# Side-chain substitutions in a nanobody against ribonucleoside-diphosphate reductase

The target is a ribonucleoside-diphosphate reductase from Afipia, or possibly one domain of it.

Target sequence: MTRQRLPNRRFNETFEFQHAGVNFTASYGRDDGGKIKELFLSGGKAGSVIEAMMSDASTSISIALQSGVKPHELAHSMVRNPDGQPASPLGVVLDDMVMG

Starting nanobody: EVQLVESGGGLVEAGGSLRLSCVASGLTVDDYSMAWFRQVPGQEREFVSHINARLGNTYYADSVKGRFTISRDNAKNAMYLQMNELKPDDTAVYYCAAARGILVPRRDPNRYDFWGQGTQVTVSS

Predicted starting complex, target first:
Amino acid sequence: MTRQRLPNRRFNETFEFQHAGVNFTASYGRDDGGKIKELFLSGGKAGSVIEAMMSDASTSISIALQSGVKPHELAHSMVRNPDGQPASPLGVVLDDMVMG
Amino acid sequence: EVQLVESGGGLVEAGGSLRLSCVASGLTVDDYSMAWFRQVPGQEREFVSHINARLGNTYYADSVKGRFTISRDNAKNAMYLQMNELKPDDTAVYYCAAARGILVPRRDPNRYDFWGQGTQVTVSS
């Protein structure tokens, strides 16, 4: 699979949500066909190693999506709590991409 | 098919309270992001409150924050808006709305696929 970068990067929508009592912001980038190919996810705790890891994870997910990996493949690989809900904010966002 | 039915509107004096209900059929309220919008004749629909699908995070317009509370009851397949400390400026037709997805652009009425018929709330001074 060949990575297809988004032409003329655009952020259409920004979403705020809480996970485990922490605030997060997600932004989706879509291609011309409306498929999400880019993700930016940041946490509410600025300057932390966790914020840096989330930025790197978002970049890694974006590269995967641009290389033809489907959102449901990524979502199925995420860690879940015993109740079946996502254990991380990345899982929340990927489940959202699958739901639609 | 999908139906959202609002109830609980009416006439109330300023400072009073009302509780709006939105009962759903054809969808499960926990699986949809849901919202209340309101509209004054001649104006665009105004965002009031939102609750995420499954996560249950709640969001409010600044004008209602601290006075209104959105909630849902999965057993009754219903969403509610508790409105306290009502002001004349709260007079409007209130609509419930539903959208697929957990993360929905909550203030954009065009993102919501299903709407109720609306219920009139009138707050007198």
């Amino acid at each position: 699979m060949t990575r297809q970068r988004l032409p003329n990067r655009r952020f259409n929508e920004t979403f705020e949500f809480q996970h485990a009592g922490v605030n997060f912001t997600a932004s989706y980038g879509r291609d011309d066909g409306g498929k999400i190919k880019e993700l930016f996810l940041s946490g509410g705790k600025a300057g932390s190693v966790i914020e840096a890891m989330m930025s790197d994870a978002s970049t890694s997910i974006s590269i995967a999506l641009q290389s033809g990996v489907k959102p449901h493949e990524l979502a199925h690989s995420m860690v879940r709590n015993p109740d079946g809900q996502p254990a991380s904010p990345l899982g929340v966002v990927l489940d959202d991409m699958v739901m639609g | 098919e999908v139906q959202l039915v609002e109830s609980g509107g009416g006439l109330v004096e300023a400072g009073g309270s009302l509780r709006l209900s939105c009962v759903a059929s054809g969808l499960t309220v926990d699986d949809y992001s849901m919202a209340w919008f309101r509209q004054v004749p001649g104006q665009e629909r105004e965002f009031v409150s939102h609750i995420n699908a499954r996560l249950g995070n709640t969001y409010y317009a600044d004008s209602v924050k601290g006075r209104f509370t959105i909630s849902r009851d999965n057993a009754k397949n219903a969403m509610y808006l508790q409105m306290n400390e009502l002001k004349p400026d709260d007079t409007a037709v209130y609509y419930c709305a539903a959208a697929r997805g957990i993360l929905v652009p909550r203030r954009d009425p065009n993102r919501y696929d299903f709407w109720g018929q609306g219920t009139q709330v009138t707050v007198s001074s």

The site combines strand residues, including F15, E16, F17 and Q18, with helical residues, including V92, D95, D96 and M99. The target's loops contribute R10, E13 and Q85. Numbering is sequential along each chain, with no antibody scheme applied.

Each round makes a substitution in the nanobody and compares the result with the working design, the best so far. Every structure and every gain, loss or tie described here is calculated rather than measured.

## Round 1: V to F at position 104

V104, in CDR3, only grazes the target's F15. Phenylalanine here is computed to be strongly unfavorable, and valine stays. The variant has no reliable binding arrangement, perhaps because the loop cannot accommodate a ring against the target's strand.

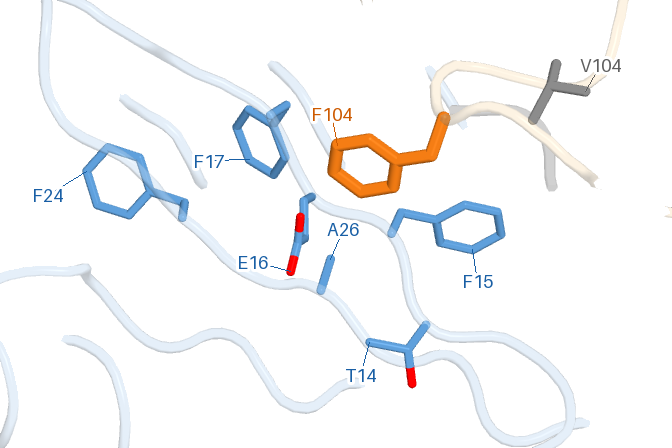
V to F at position 104, overlaid on the earlier pose near target F15, E16 and F17, with the old side chain gray, the new one orange and target residues blue. These views use one predicted model apiece and draw its polar contacts as dashes; the text goes by what most predictions agree on, which may be fewer bonds.

## Round 2: R to F at position 106

R106, also in CDR3, makes slight contact with the target's E16. The substitution is computed to be favorable and enters the working design. F106 rests against E16 and the nanobody repositions: its L55 reaches target P86, while its Y59 meets F17 and moves a hydrogen bond from the backbone of E16 to that of Q18. Binder N57 loses its packing against Q18. The gain may reflect this broader adjustment as much as the ring itself.

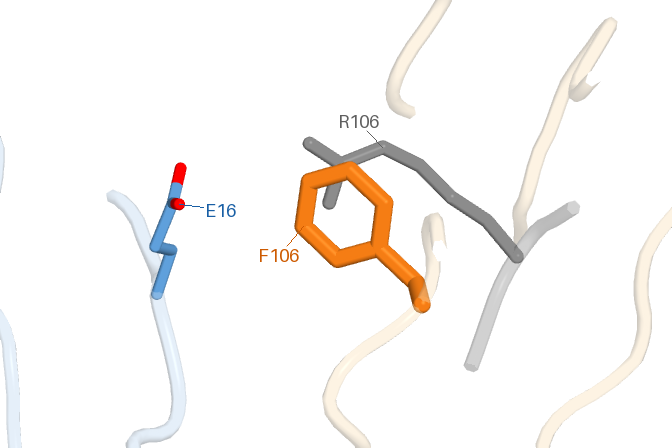
R to F at position 106, beside target E16.

## Round 3: V to F at position 29

V29, in CDR1, has no consistent contact with the target. Phenylalanine is computed to be favorable and is carried forward. F29 makes no steady contact either; meanwhile, F106 eases away from target E16 and binder R111 approaches the similarly charged target R10. These changes do not explain the improvement, which may arise within the nanobody.

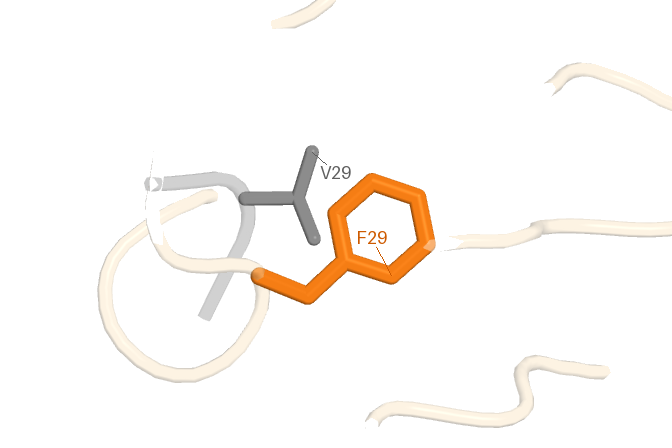
V to F at position 29, with no target residue near enough to draw.

## Round 4: I to V at position 102

I102, in CDR3, lies against the target's helical D95, D96 and M99, and its backbone hydrogen-bonds to D96. Shortening it is computed to be highly unfavorable, so isoleucine remains. No dependable complex emerges, suggesting that the missing methyl group matters for the fit against the helix.

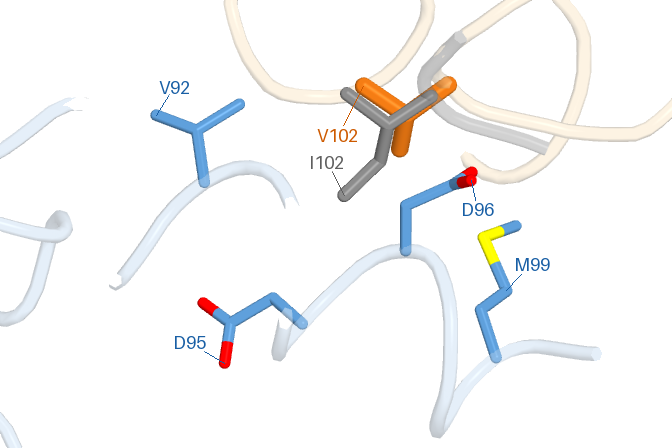
I to V at position 102, with target V92, D95, D96 and M99.

## Round 5: G to I at position 101

G101, in CDR3, brushes the target's D96 and M99. Isoleucine is rejected, as its effect is computed to be strongly unfavorable. The variant cannot be placed with confidence. A branched side chain may crowd the helix or restrict a backbone shape that glycine allows.

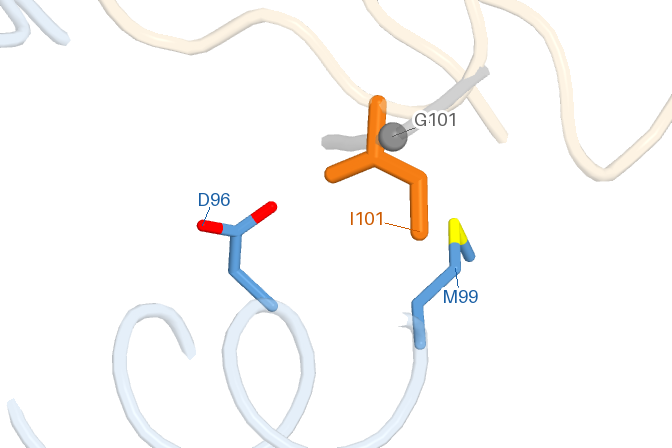
G to I at position 101, overlaid on the earlier pose beside target D96 and M99.

## Round 6: R to L at position 111

R111, in CDR3, lies against the target's E13 and forms a salt bridge with it, although the positive target R10 is nearby. The change is computed to be very unfavorable and is discarded. The binding arrangement becomes uncertain. Pairing with E13 plausibly outweighs any repulsion from R10.

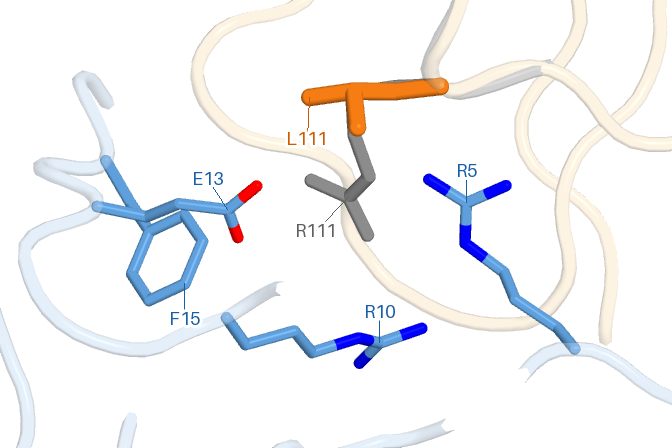
R to L at position 111, overlaid on the earlier pose near target R5, R10, E13 and F15.

## Round 7: L to I at position 55

L55, in CDR2, sits against the target's V92. Its isomer is computed to be favorable, and I55 joins the working design. The V92 contact persists, and binder N57 again rests against target Q18. Branching closer to the backbone may seat CDR2 better while preserving the hydrophobic match.

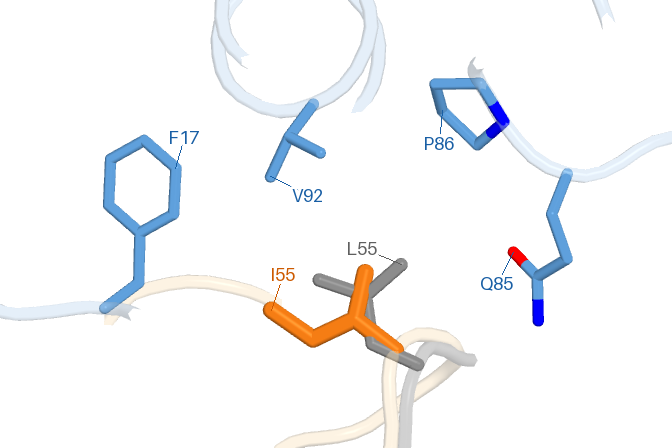
L to I at position 55, among target F17, Q85, P86 and V92.

## Round 8: L to M at position 103

L103, in CDR3, bridges strand and helix, touching the target's F15, F17, V93 and D96 and hydrogen-bonding to D96 through its backbone. Methionine is computed to be strongly unfavorable, and leucine is retained. M103 keeps these partners and binder I102 gains target V92, but binder R54 loses its backbone hydrogen bond to Q85 and binder R107 its salt bridge with E16. The longer, flexible chain may disturb how the surrounding loops sit.

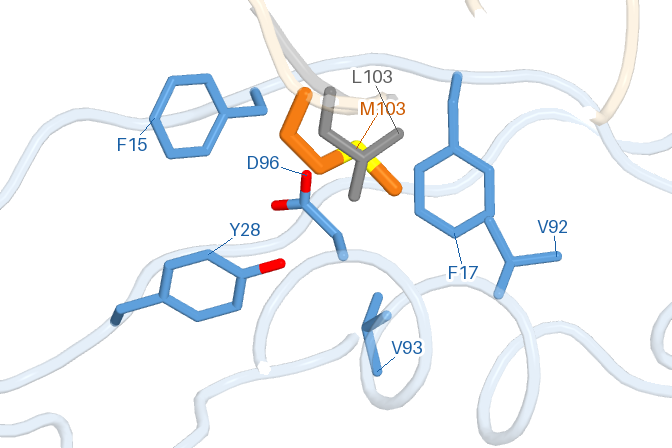
L to M at position 103, among target F15, F17, Y28, V92, V93 and D96.

## Round 9: N to D at position 57

N57, in CDR2, contacts the target's Q18 and hydrogen-bonds to its backbone. Aspartate is computed to be roughly neutral and is not adopted. D57 only skims Q18, but the binder's I55, Y59 and L103 gain contact with target P86, F17 and V92, respectively. These gains may offset the lost hydrogen bond.

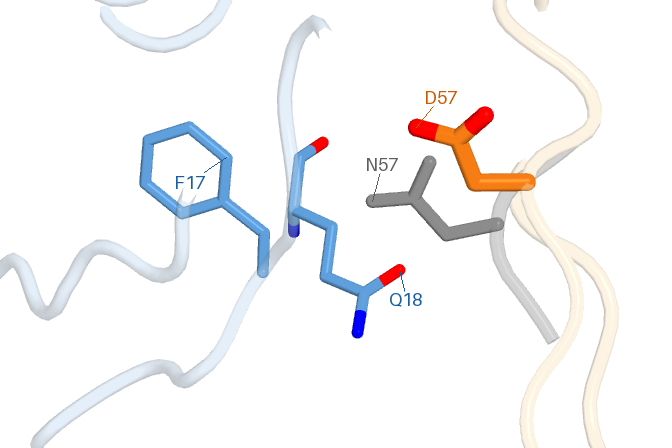
N to D at position 57, beside target F17 and Q18.

## Round 10: F to Y at position 106

F106 now touches the target's E16 only lightly. Adding a hydroxyl is computed to be unfavorable, so the working design keeps phenylalanine. Y106 makes the same faint contact, leaving no evident explanation for the difference.

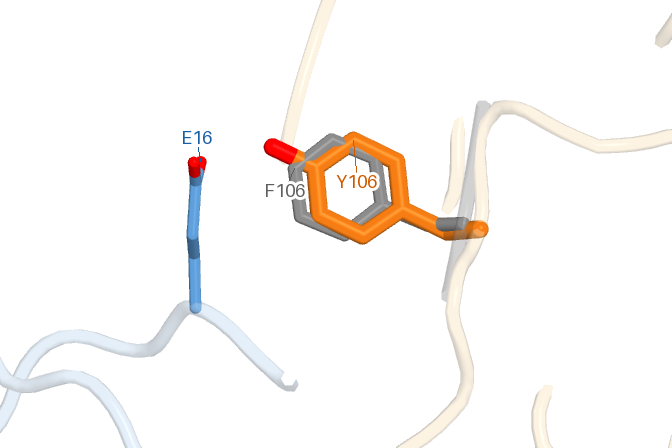
F to Y at position 106, beside target E16.

## Round 11: R to V at position 100

R100, in CDR3, hydrogen-bonds to the backbone of the target's M99. This substitution is computed to be highly unfavorable and is dropped. V100 scarcely reaches M99, and binder R54 loses its backbone bond to target Q85. Arginine's length and hydrogen-bond donors probably help secure this edge of the interface.

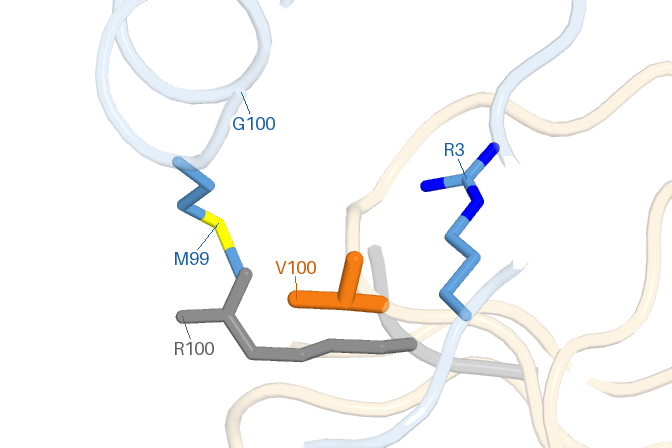
R to V at position 100, near target R3, M99 and G100.

## Round 12: R to L at position 54

R54, in CDR2, lies along the target's M99 while its backbone hydrogen-bonds to Q85. Arginine stays, because leucine is computed to be strongly unfavorable. L54 preserves the backbone bond but rests against Q85 instead of M99, and the nanobody moves. The shorter chain seems unable to span both regions.

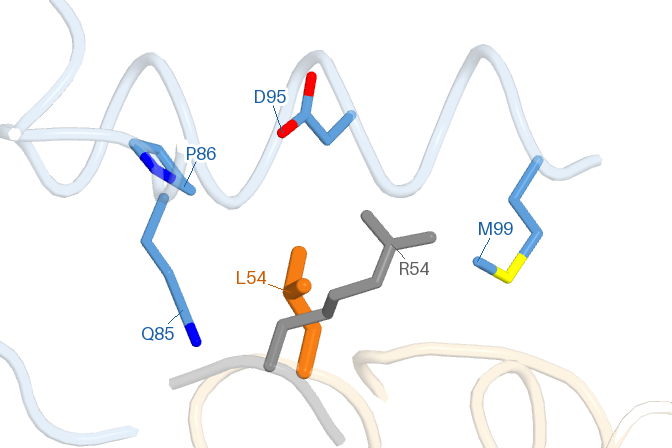
R to L at position 54, with target Q85, P86, D95 and M99.

## Round 13: R to Y at position 111

R111 forms its salt bridge with the target's E13, close to R10. Tyrosine is computed to be unfavorable and is set aside. The nanobody reorients, with Y111 against target R9 and E13. The ring's contacts may soften the loss relative to leucine, but neither replacement supplies a charge to pair with E13.

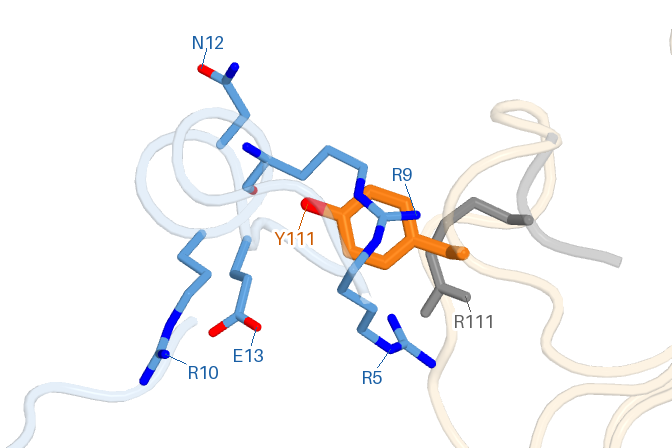
R to Y at position 111, near target R9, R10 and E13.

## Round 14: T to D at position 58

T58, in CDR2, makes no lasting target contact. The effect of aspartate is computed to be about neutral, and the working design is unchanged. D58 also stays clear of the target, which likely explains why the added charge matters little.

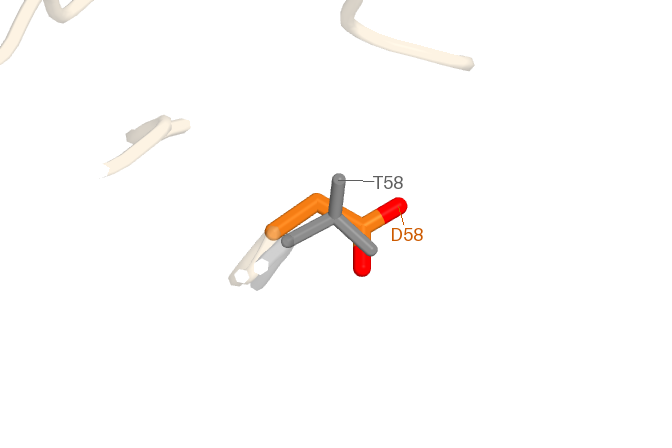
T to D at position 58, with no target residue near enough to draw.

## Round 15: L to N at position 103

L103 nestles among the target's F15, F17, V93 and D96, with its backbone bonded to D96. Asparagine is computed to be very unfavorable and goes no further. No credible complex is obtained. A polar amide probably suits this largely hydrophobic patch poorly, and the methionine result suggests that shape matters too.

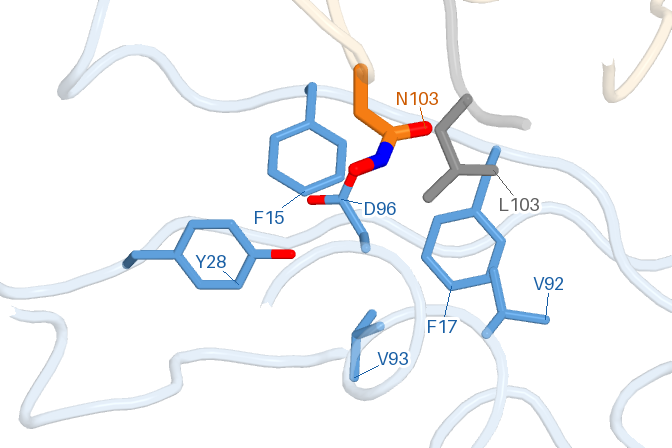
L to N at position 103, among target F15, F17, Y28, V92, V93 and D96.

## Round 16: Y to K at position 59

Y59, in CDR2, lightly contacts the target's E16, F17 and Q18. Lysine is computed to be strongly unfavorable, so tyrosine remains. K59 forms a salt bridge with E16, but the nanobody shifts and its R107 loses that partner. Binder R54 trades its backbone bond to Q85 for packing, I55 meets target F17, and R111 leaves target R10. The new ion pair appears to displace an existing one at a cost to the overall fit.

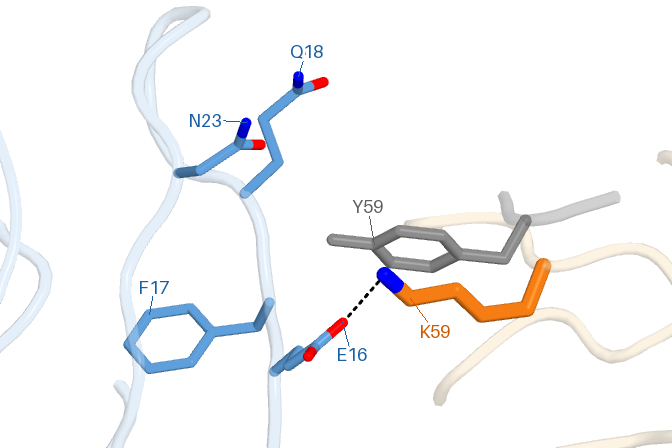
Y to K at position 59, near target E16, F17, Q18 and N23.

## Round 17: D to L at position 31

D31, in CDR1, rests against the target's M99. The substitution is computed to be unfavorable and is not kept. L31 also contacts M99, and although leucine would seem a natural partner for methionine, it brings no benefit. The contacts leave the decline unexplained.

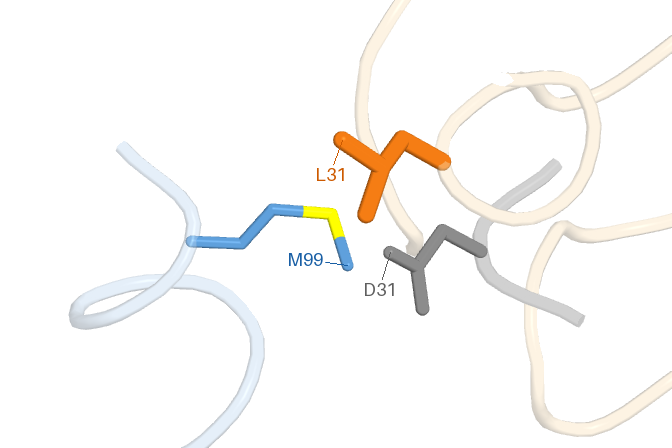
D to L at position 31, beside target M99.

## Round 18: G to S at position 101

G101 makes glancing contact with the target's D96 and M99. Serine is computed to be unfavorable, and glycine stays. S101 keeps those light contacts, but binder D31 loses target M99 and binder R111 moves away from R10. The penalty is smaller than with isoleucine, consistent with a tight position where larger side chains cost more.

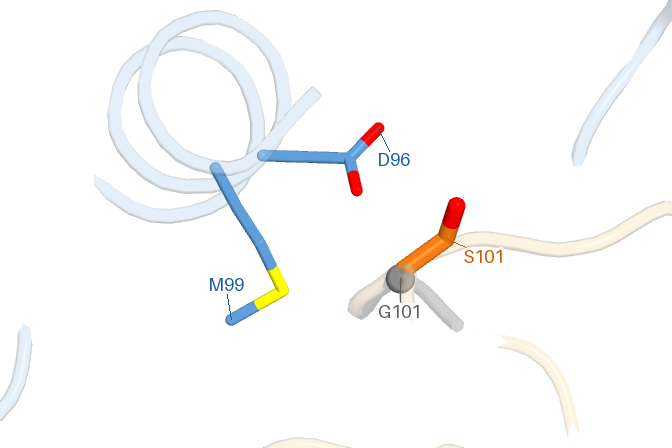
G to S at position 101, beside target D96 and M99.

## The resulting design

The best design is the one from round 7, combining V to F at position 29, L to I at position 55 and R to F at position 106. It is computed to be far more favorable than the starting nanobody, and its interface is predicted with moderate confidence.

Final nanobody: EVQLVESGGGLVEAGGSLRLSCVASGLTFDDYSMAWFRQVPGQEREFVSHINARIGNTYYADSVKGRFTISRDNAKNAMYLQMNELKPDDTAVYYCAAARGILVPFRDPNRYDFWGQGTQVTVSS

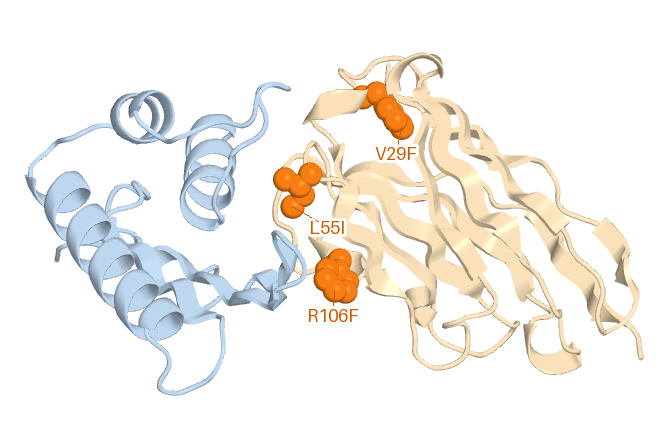
The final complex, with the target pale blue, the nanobody pale orange and side chains that differ from the start as orange spheres.

## What this target wants from a binder

The predictions favor a closely fitted CDR3 core. Binder I102 lies against the target's helix, L103 fills the patch formed by F15, F17 and V93, and both backbones hydrogen-bond to D96. Beside them, glycine is preferred at position 101 and valine over phenylalanine at 104, while P105 contacts target E13 and F15.

Around this core, the models favor long, positive side chains on the binder: R54 spanning Q85 and M99, R100 reaching the M99 backbone, and R111 pairing with E13. Binder R107 pairs with E16, though it is not itself varied. Isoleucine at position 55 suits target V92, and aspartate outperforms leucine at 31. Phenylalanine is preferred at 29 and 106 despite little or no direct contact, while 57 and 58 each tolerate aspartate.

The predictions argue against resizing the core residues, making position 103 polar, replacing the arginines at 54, 100 or 111 with hydrophobic side chains, or introducing a lysine at 59 that competes for E16. Even a conservative substitution or a new salt bridge can lower predicted binding if it unsettles the rest of the interface.